Biochemist: The target is a bacterial acyl-CoA thioesterase.

Its sequence: MSEYPVVLTLPVRWGDMDALGHVNNTVYFRWFESARMAYMERVGIPLQPNGDVGPILAQTECSFLQPVTYPAEVRVGARVSSMGTTSFVMDYQVDVVGAGTAAKGLGVIVLLNYSSGKPTSIPEPIRQRIADFG

The starting minibinder: SLPRQFVDHQLSYFKSVLEEMIAEGYTPEQLIDFFDEFLDFMSDYFKENPSRSLVEKVVNFLSGLVNKHFDNDDYKQQIFDLIDDFDRENS

In silico complex, binder last:
């Protein structure tokens, strides 16, 4: 987790379990979202619901490496692994506290101008903060 | 029925996890917290799927587990209080 500038520690909830006795795969994407939101707040990406500019998740994926079961705590890491003009790619990792890596994932985030409906350039101050933060 | 099958499955899983936590030496406080979390989950389920008979099934099943696995009257009463609150909330 040292390579991730954002790390959240989250409890596994009983309700996260599916009928097979393991954390439902959709829960991992909720964990990614939590870490992504924390990252974007730290670097100043606009997150206001009625803002003119905001992020949109264009693509996401998860590799499920080992099942997670209740009770447990997970550490969810997020970082930016590459930057485009209007987009960036985030890497995610889920570790079980006291055990190993359970999942890895990625997401493609596009900065959108809601008035035009088109992607917009990431402002240089935000780009620099992402470069510095990791 | 699907609600009965769901509840039966949840109770079976709860029992299995409880017995594993006891075998691994979880504290009474941790076990009480586990009951509380399970009951909150089931209460949320019954808000969307009301059934007095299935609520009573949960109450009776959990009460049996408390009597089977807990000897200390104080810890037993704390868990029974959680079960009673659940029973009342879903009456």
């Amino acid at each position: 987790m040292s390579e991730y500038p954002v790390v959240l520690t989250l409890p596994v909830r009983w309700g996260d379990m599916d009928a097979l006795g393991h954390v439902n795969n959709t829960v991992y994407f909720r964990w990614f979202e939590s870490a992504r939101m924390a990252y974007m707040e730290r670097v100043g990406i606009p997150l206001q619901p009625n803002g003119d500019v905001g992020p949109i998740l264009a693509q996401t994926e998860c590799s499920f490496l080992q099942p997670v079961t209740y009770p447990a705590e997970v550490r969810v890491g997020a970082r930016v692994s590459s930057m485009g003009t209007t987009s960036f790619v985030m890497d995610y990792q889920v570790d079980v506290v006291g055990a190993g890596t359970a999942a890895k994932g990625l997401g493609v985030i596009v900065l959108l101008n809601y008035s035009s409906g088109k992607p917009t350039s990431i402002p240089e101050p935000i780009r620099q903060r992402i470069a510095d933060f990791g | 029925s699907l609600p009965r099958q769901f509840v039966d499955h949840q109770l079976s899983y709860f029992k299995s996890v409880l017995e594993e936590m006891i075998a691994e030496g979880y504290t009474p406080e941790q076990l009480i917290d586990f009951f509380d979390e399970f009951l909150d989950f089931m209460s949320d389920y019954f808000k969307e799927n009301p059934s007095r008979s299935l609520v009573e099934k949960v109450v009776n099943f959990l009460s049996g587990l408390v009597n089977k696995h807990f000897d200390n009257d104080d810890y037993k009463q704390q868990i029974f209080d959680l079960i009673d609150d659940f029973d009342r909330e879903n009456s």

All the structures and binding outcomes we discuss are computed predictions, not measurements.

Is binding to the target enhanced by the binder change Phe38→Met?

Structural biologist: No, it is predicted to be diminished. Phe38, in the binder's second helix, rests against the target's Trp14. With methionine there, no reliable bound arrangement emerges. A flexible chain may be a poor substitute for a flat ring beside that tryptophan.

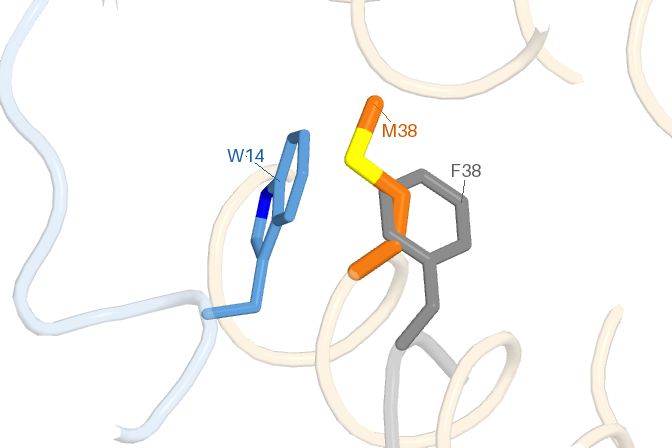
Phe38→Met beside target Trp14, with the old side chain gray, the new one orange and the target's residues blue. Throughout, dashed lines are the polar contacts of just the one model drawn; the text goes by what most predictions agree on, which may be fewer bonds.

Biochemist: Would Glu37→Tyr help or hurt the interaction?

Structural biologist: Hurt, by the prediction. Glu37, also in helix 2, lies against target Arg13, Trp14 and Tyr70, and hydrogen-bonds to Tyr70 and the backbone of Trp14. The tyrosine candidate cannot be placed with confidence, plausibly because a phenol cannot reproduce the carboxylate's hydrogen bonds.

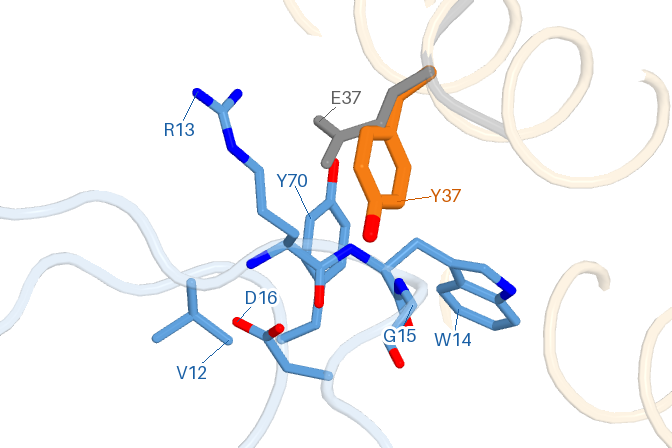
Glu37→Tyr overlaid on the parent's pose, with target Val12 through Asp16 and Tyr70.

Biochemist: Is this binder improved by Glu37→Arg?

Structural biologist: It appears not; predicted binding worsens, and the binder's position becomes uncertain. Arginine donates hydrogen bonds where glutamate accepts them, and it would bring positive charge close to the target's Arg13. Either could account for the loss.

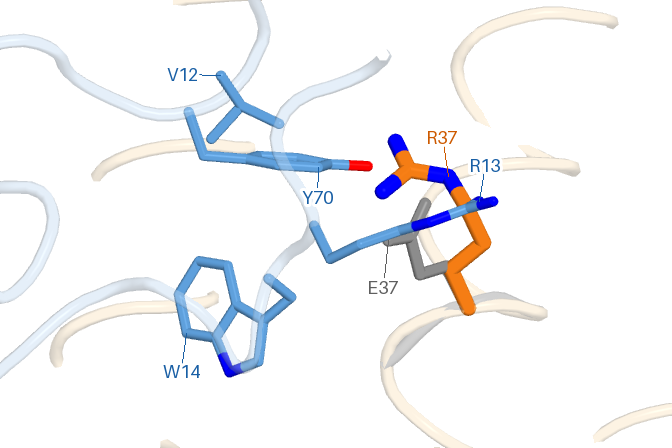
Glu37→Arg overlaid on the parent's pose, with target Val12, Arg13, Trp14 and Tyr70.

Biochemist: Predict the consequence of Phe38→Tyr for target engagement.

Structural biologist: Probably weaker engagement. This keeps the ring that meets target Trp14 and adds only a hydroxyl, yet no convincing complex is predicted. I infer that the site has little room for an extra polar group, or no partner for it.

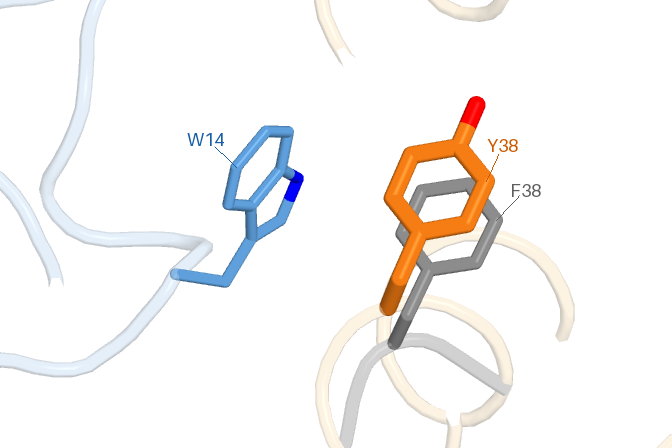
Phe38→Tyr next to target Trp14.

Biochemist: Is the Phe41→Ser candidate a weaker or stronger partner for the target?

Structural biologist: Weaker, the prediction suggests. Phe41, further along helix 2, covers target Trp14 and Gly15, and with serine the binding mode is unresolved. Glycine has no side chain, so a ring can lie close to its backbone. A small, polar serine would probably leave that surface uncovered.

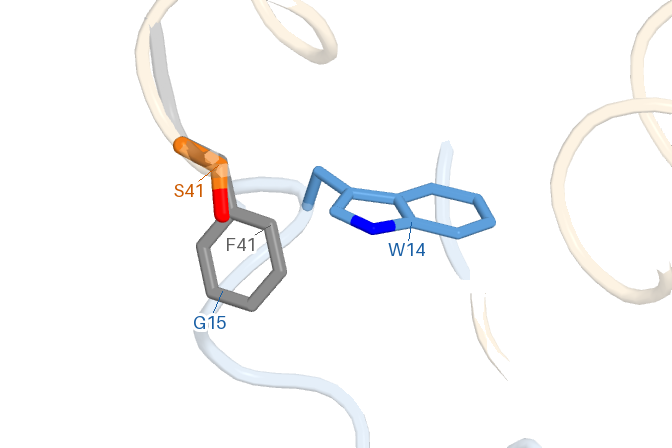
Phe41→Ser overlaid on the parent's pose, with target Trp14 and Gly15.

Biochemist: Does Glu37→Phe enhance binding?

Structural biologist: No, computed binding is diminished, and there is no dependable structure to inspect. Phenylalanine's side chain can form neither of glutamate's hydrogen bonds, to target Tyr70 and the Trp14 backbone. Extra hydrophobic surface apparently does not compensate.

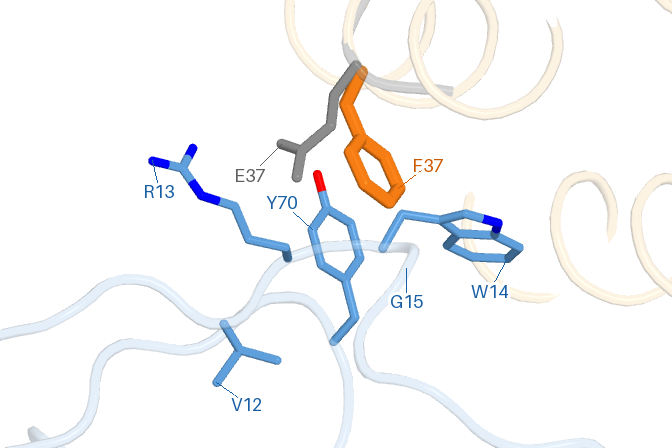
Glu37→Phe overlaid on the parent's pose, with target Val12 through Gly15 and Tyr70.

Biochemist: Would Glu37→Asp help or hurt?

Structural biologist: It is predicted to help greatly, and this candidate becomes the parent. Aspartate keeps both hydrogen bonds and still lies against target Arg13 and Trp14, though it gives up the packing against Tyr70. The contacts alone don't explain so large a gain. Being one carbon shorter, it may hold the same acidic group in place with less strain or less loss of freedom.

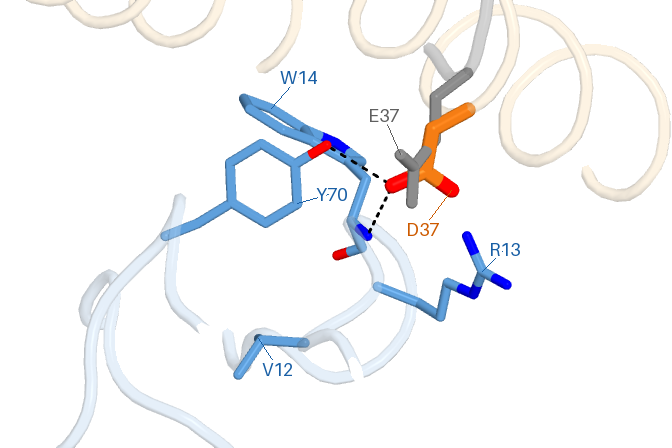
Glu37→Asp among target Val12, Arg13, Trp14 and Tyr70.

Biochemist: Is the new parent improved by Met21→Tyr?

Structural biologist: It appears not; modelled binding worsens sharply. Met21, in helix 1, sits against Pro71 in a target loop, whereas the tyrosine candidate has no well-defined placement. Methionine can bend around a proline ring, and a rigid, bulky aromatic may simply not fit.

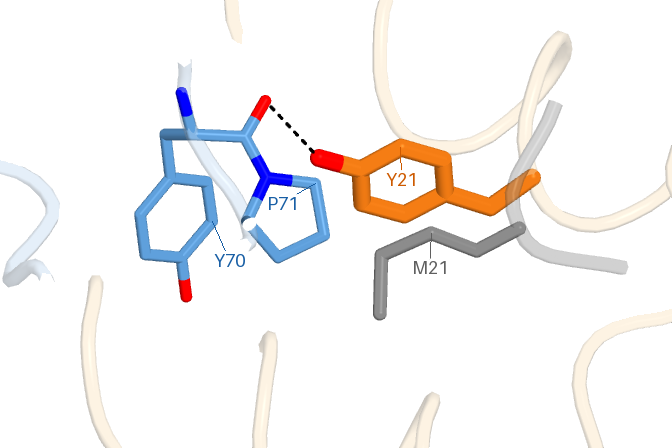
Met21→Tyr near target Tyr70 and Pro71.

Biochemist: What do you predict for target engagement with Val17→Asn?

Structural biologist: Probably much weaker engagement. Val17 gives helix 1 a compact hydrophobic contact with target Trp14, and with asparagine the predicted complex is unreliable. The two are of broadly similar size, so the likely trouble is burying a polar amide without hydrogen-bond partners.

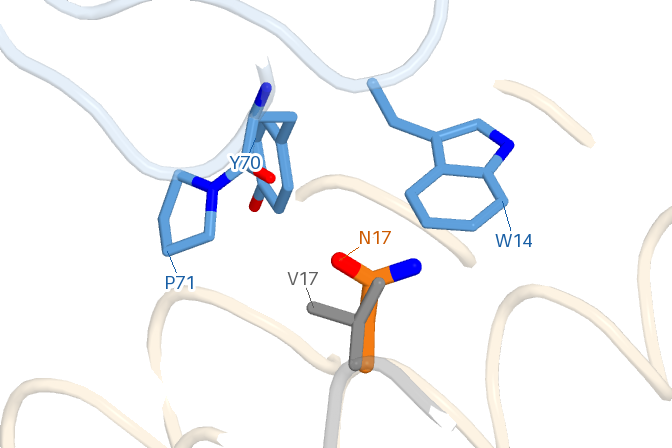
Val17→Asn with target Trp14, Tyr70 and Pro71.

Biochemist: Does Phe14→Trp make the binder a weaker or stronger partner?

Structural biologist: Weaker, it appears from the model. The binder's Phe14, in helix 1, touches the target's Trp14, and its replacement does too. However, binder Tyr13 loses a contact with target Met17. The larger ring may be accommodated only by disturbing its neighbours.

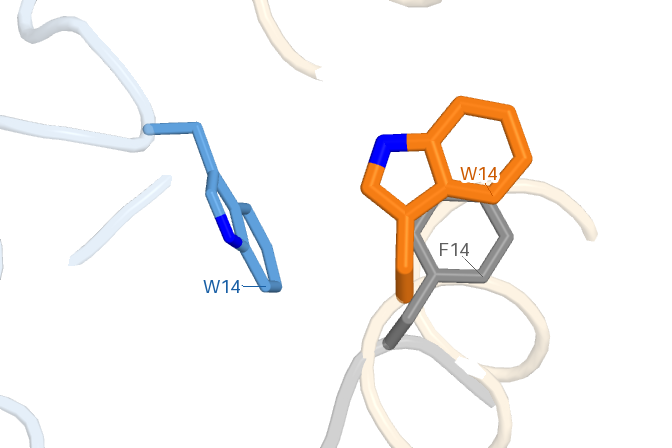
The binder's Phe14→Trp beside the target's Trp14.

Biochemist: Is binding enhanced in the Gln10→Glu candidate?

Structural biologist: No, it is expected to be diminished. Gln10 in helix 1 hydrogen-bonds to target Trp14, and so does glutamate, so the contacts don't explain the difference. One possibility is that a charged group costs more to pull out of water than a neutral amide making the same bond.

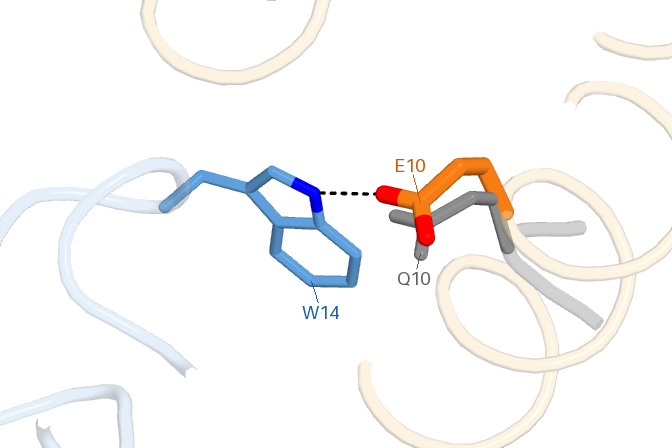
Gln10→Glu with target Trp14.

Biochemist: Would Phe41→Ile help or hurt the interaction?

Structural biologist: Hurt badly, according to the prediction. The parent's ring spans target Trp14 and Gly15, while isoleucine yields no trustworthy complex. Together with the serine result, this suggests that being hydrophobic is not enough here and that the broad, flat shape matters.

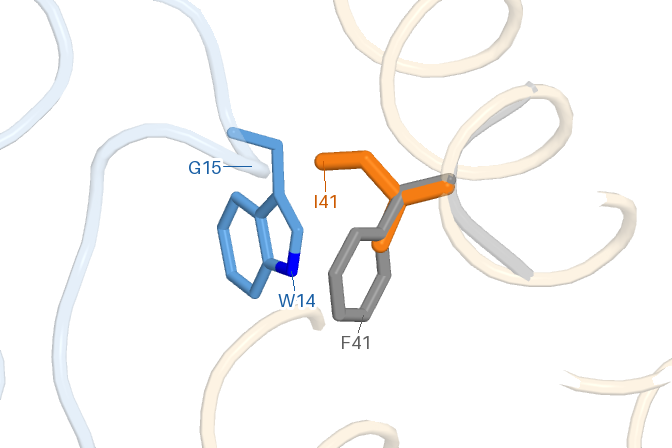
Phe41→Ile overlaid on the parent's pose, with target Trp14 and Gly15.

Biochemist: Is the binder improved by Phe14→His?

Structural biologist: It appears not; predicted binding is far worse, with no clear docking arrangement. Histidine would offer target Trp14 a smaller, more polar ring. Since tryptophan also falls short, this position seems to prefer both the size and the nonpolar character of phenylalanine.

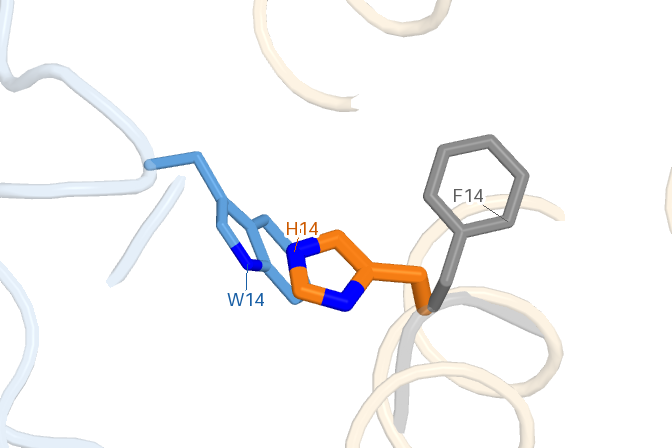
The binder's Phe14→His overlaid on the parent's pose, with target Trp14.

Biochemist: Predict the consequence of Phe34→Ala.

Structural biologist: Probably stronger engagement, going by the model, so this change joins Asp37 in the parent. Phe34 in helix 2 contacts target Trp14 and Tyr70, whereas alanine only grazes Tyr70. Lost contact doesn't itself explain a gain, but the ring may crowd the site, so that removing it lets the other residues settle better.

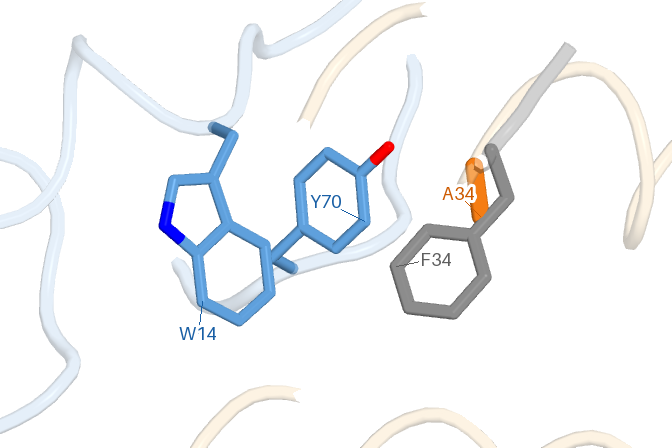
Phe34→Ala with target Trp14 and Tyr70.

Biochemist: Is the Met21→Ala candidate a weaker or stronger partner than that parent?

Structural biologist: Much weaker, as computed. Methionine reaches target Pro71, but alanine makes no consistent contact with the target, and binder Asp37 also stops packing against target Trp14. With tyrosine disfavored too, I infer that this position needs reach and flexibility, and that it helps seat the rest of the interface.

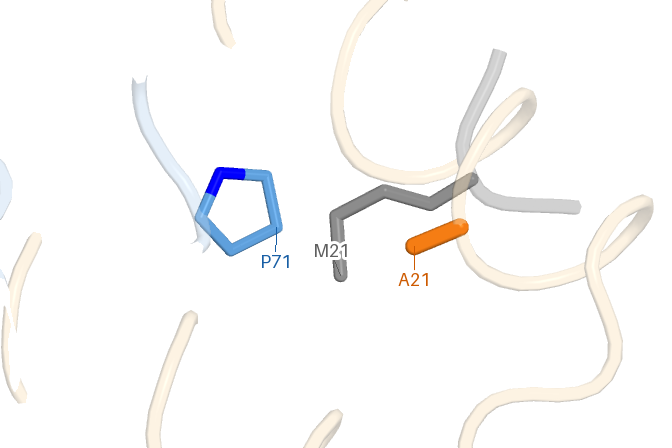
Met21→Ala near target Pro71.

Biochemist: Is binding enhanced by Phe38→Arg?

Structural biologist: No, it is predicted to be greatly diminished, and the binder finds no credible position. Arginine would put a charge where a nonpolar ring meets target Trp14. Methionine, tyrosine and arginine all lose to phenylalanine here, which points to a snug hydrophobic fit.

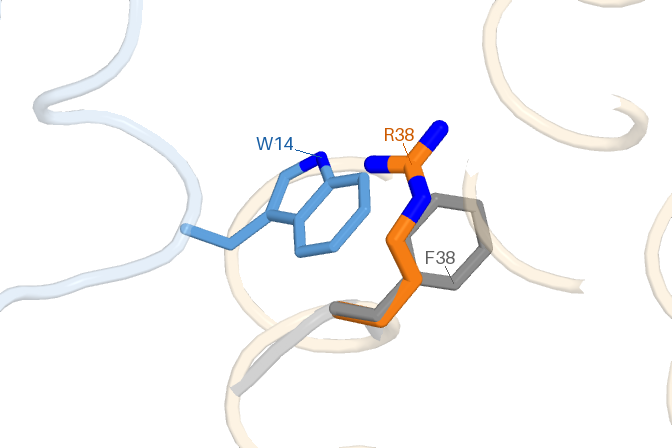
Phe38→Arg overlaid on the parent's pose, with target Trp14.

Biochemist: Would Asp37→Tyr help or hurt?

Structural biologist: It is expected to hurt. In this parent, Asp37 touches target Arg13, Trp14 and Tyr70. Tyrosine still leans on Arg13 and Tyr70, and binder Ala34 gains firmer contact with Tyr70, but the Trp14 contact and both hydrogen bonds disappear. That supports the idea that those bonds matter more here than bulk.

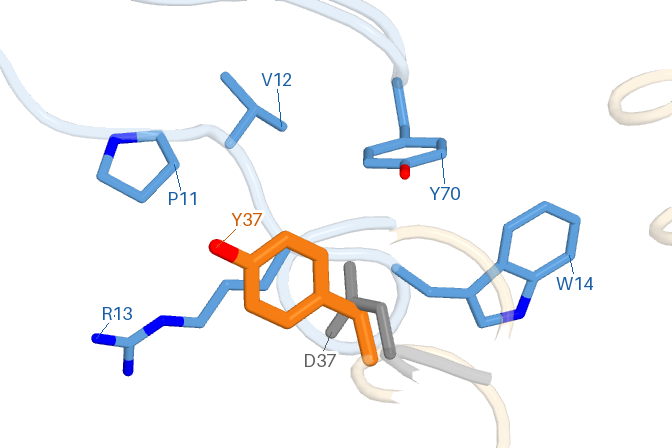
Asp37→Tyr with target Pro11 through Trp14 and Tyr70.

Biochemist: Is the binder improved by Tyr13→Met?

Structural biologist: It appears so; predicted binding improves, and the change is carried forward. Tyr13 in helix 1 contacts target Trp14, Met17 and Gly21, and hydrogen-bonds to the Gly21 backbone. Methionine keeps only the Trp14 contact, but binder His9 gains a hydrogen bond to the backbone of target Ala19, one also seen in the starting design. The slimmer side chain may let this end of the helix sit more comfortably.

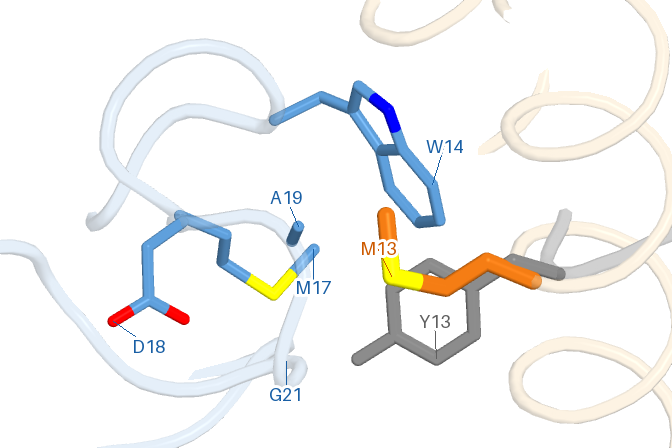
Tyr13→Met with target Trp14, Met17, Asp18, Ala19 and Gly21.

Biochemist: What consequence do you predict for Ala34→Ile?

Structural biologist: Probably no real change in computed engagement, so the parent keeps alanine. Isoleucine makes fuller contact with target Tyr70, which alanine only brushes, yet gains nothing evident. The position seems to tolerate either aliphatic side chain better than the original ring.

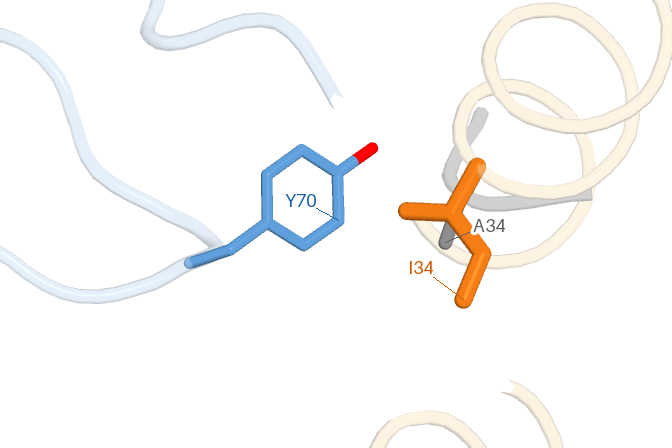
Ala34→Ile beside target Tyr70.

Biochemist: Which design comes out best overall?

Structural biologist: The one carrying Tyr13→Met + Phe34→Ala + Glu37→Asp, which is predicted to bind far better than the start and has a confidently modelled interface.

Its sequence: SLPRQFVDHQLSMFKSVLEEMIAEGYTPEQLIDAFDDFLDFMSDYFKENPSRSLVEKVVNFLSGLVNKHFDNDDYKQQIFDLIDDFDRENS

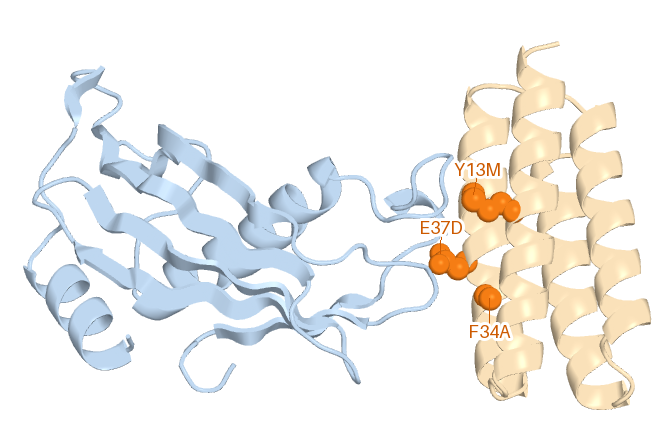
The whole final complex, with the target pale blue, the binder pale orange, and the side chains of Met13, Ala34 and Asp37 as orange spheres.

Biochemist: So what does this target want from a binder?

Structural biologist: The predictions favor a closely fitted, mostly hydrophobic pocket around the target's Trp14, built from binder Met13, Phe14 and Val17 in helix 1 and Phe38 and Phe41 in helix 2. Phenylalanine beats every alternative tried at 14, 38 and 41. Valine is preferred to asparagine at 17, and methionine to tyrosine at 13.

They also favor a short acid at binder position 37, hydrogen-bonding to target Tyr70 and the Trp14 backbone, and a neutral glutamine at 10, bonding to that same tryptophan. Position 21 suits a long, flexible, nonpolar side chain that reaches target Pro71. Binder Tyr26 also touches that proline, and His9 bonds to the backbone of target Ala19, though no candidate tests either.

They disfavor polar or charged groups among the pocket's hydrophobic residues, aromatics or arginine at 37, an acid at 10, and either a stub or a bulky ring at 21. At 34 they prefer alanine, or equally isoleucine, to phenylalanine. There, as at 13, a side chain that touches less of the target can give the better predicted binder.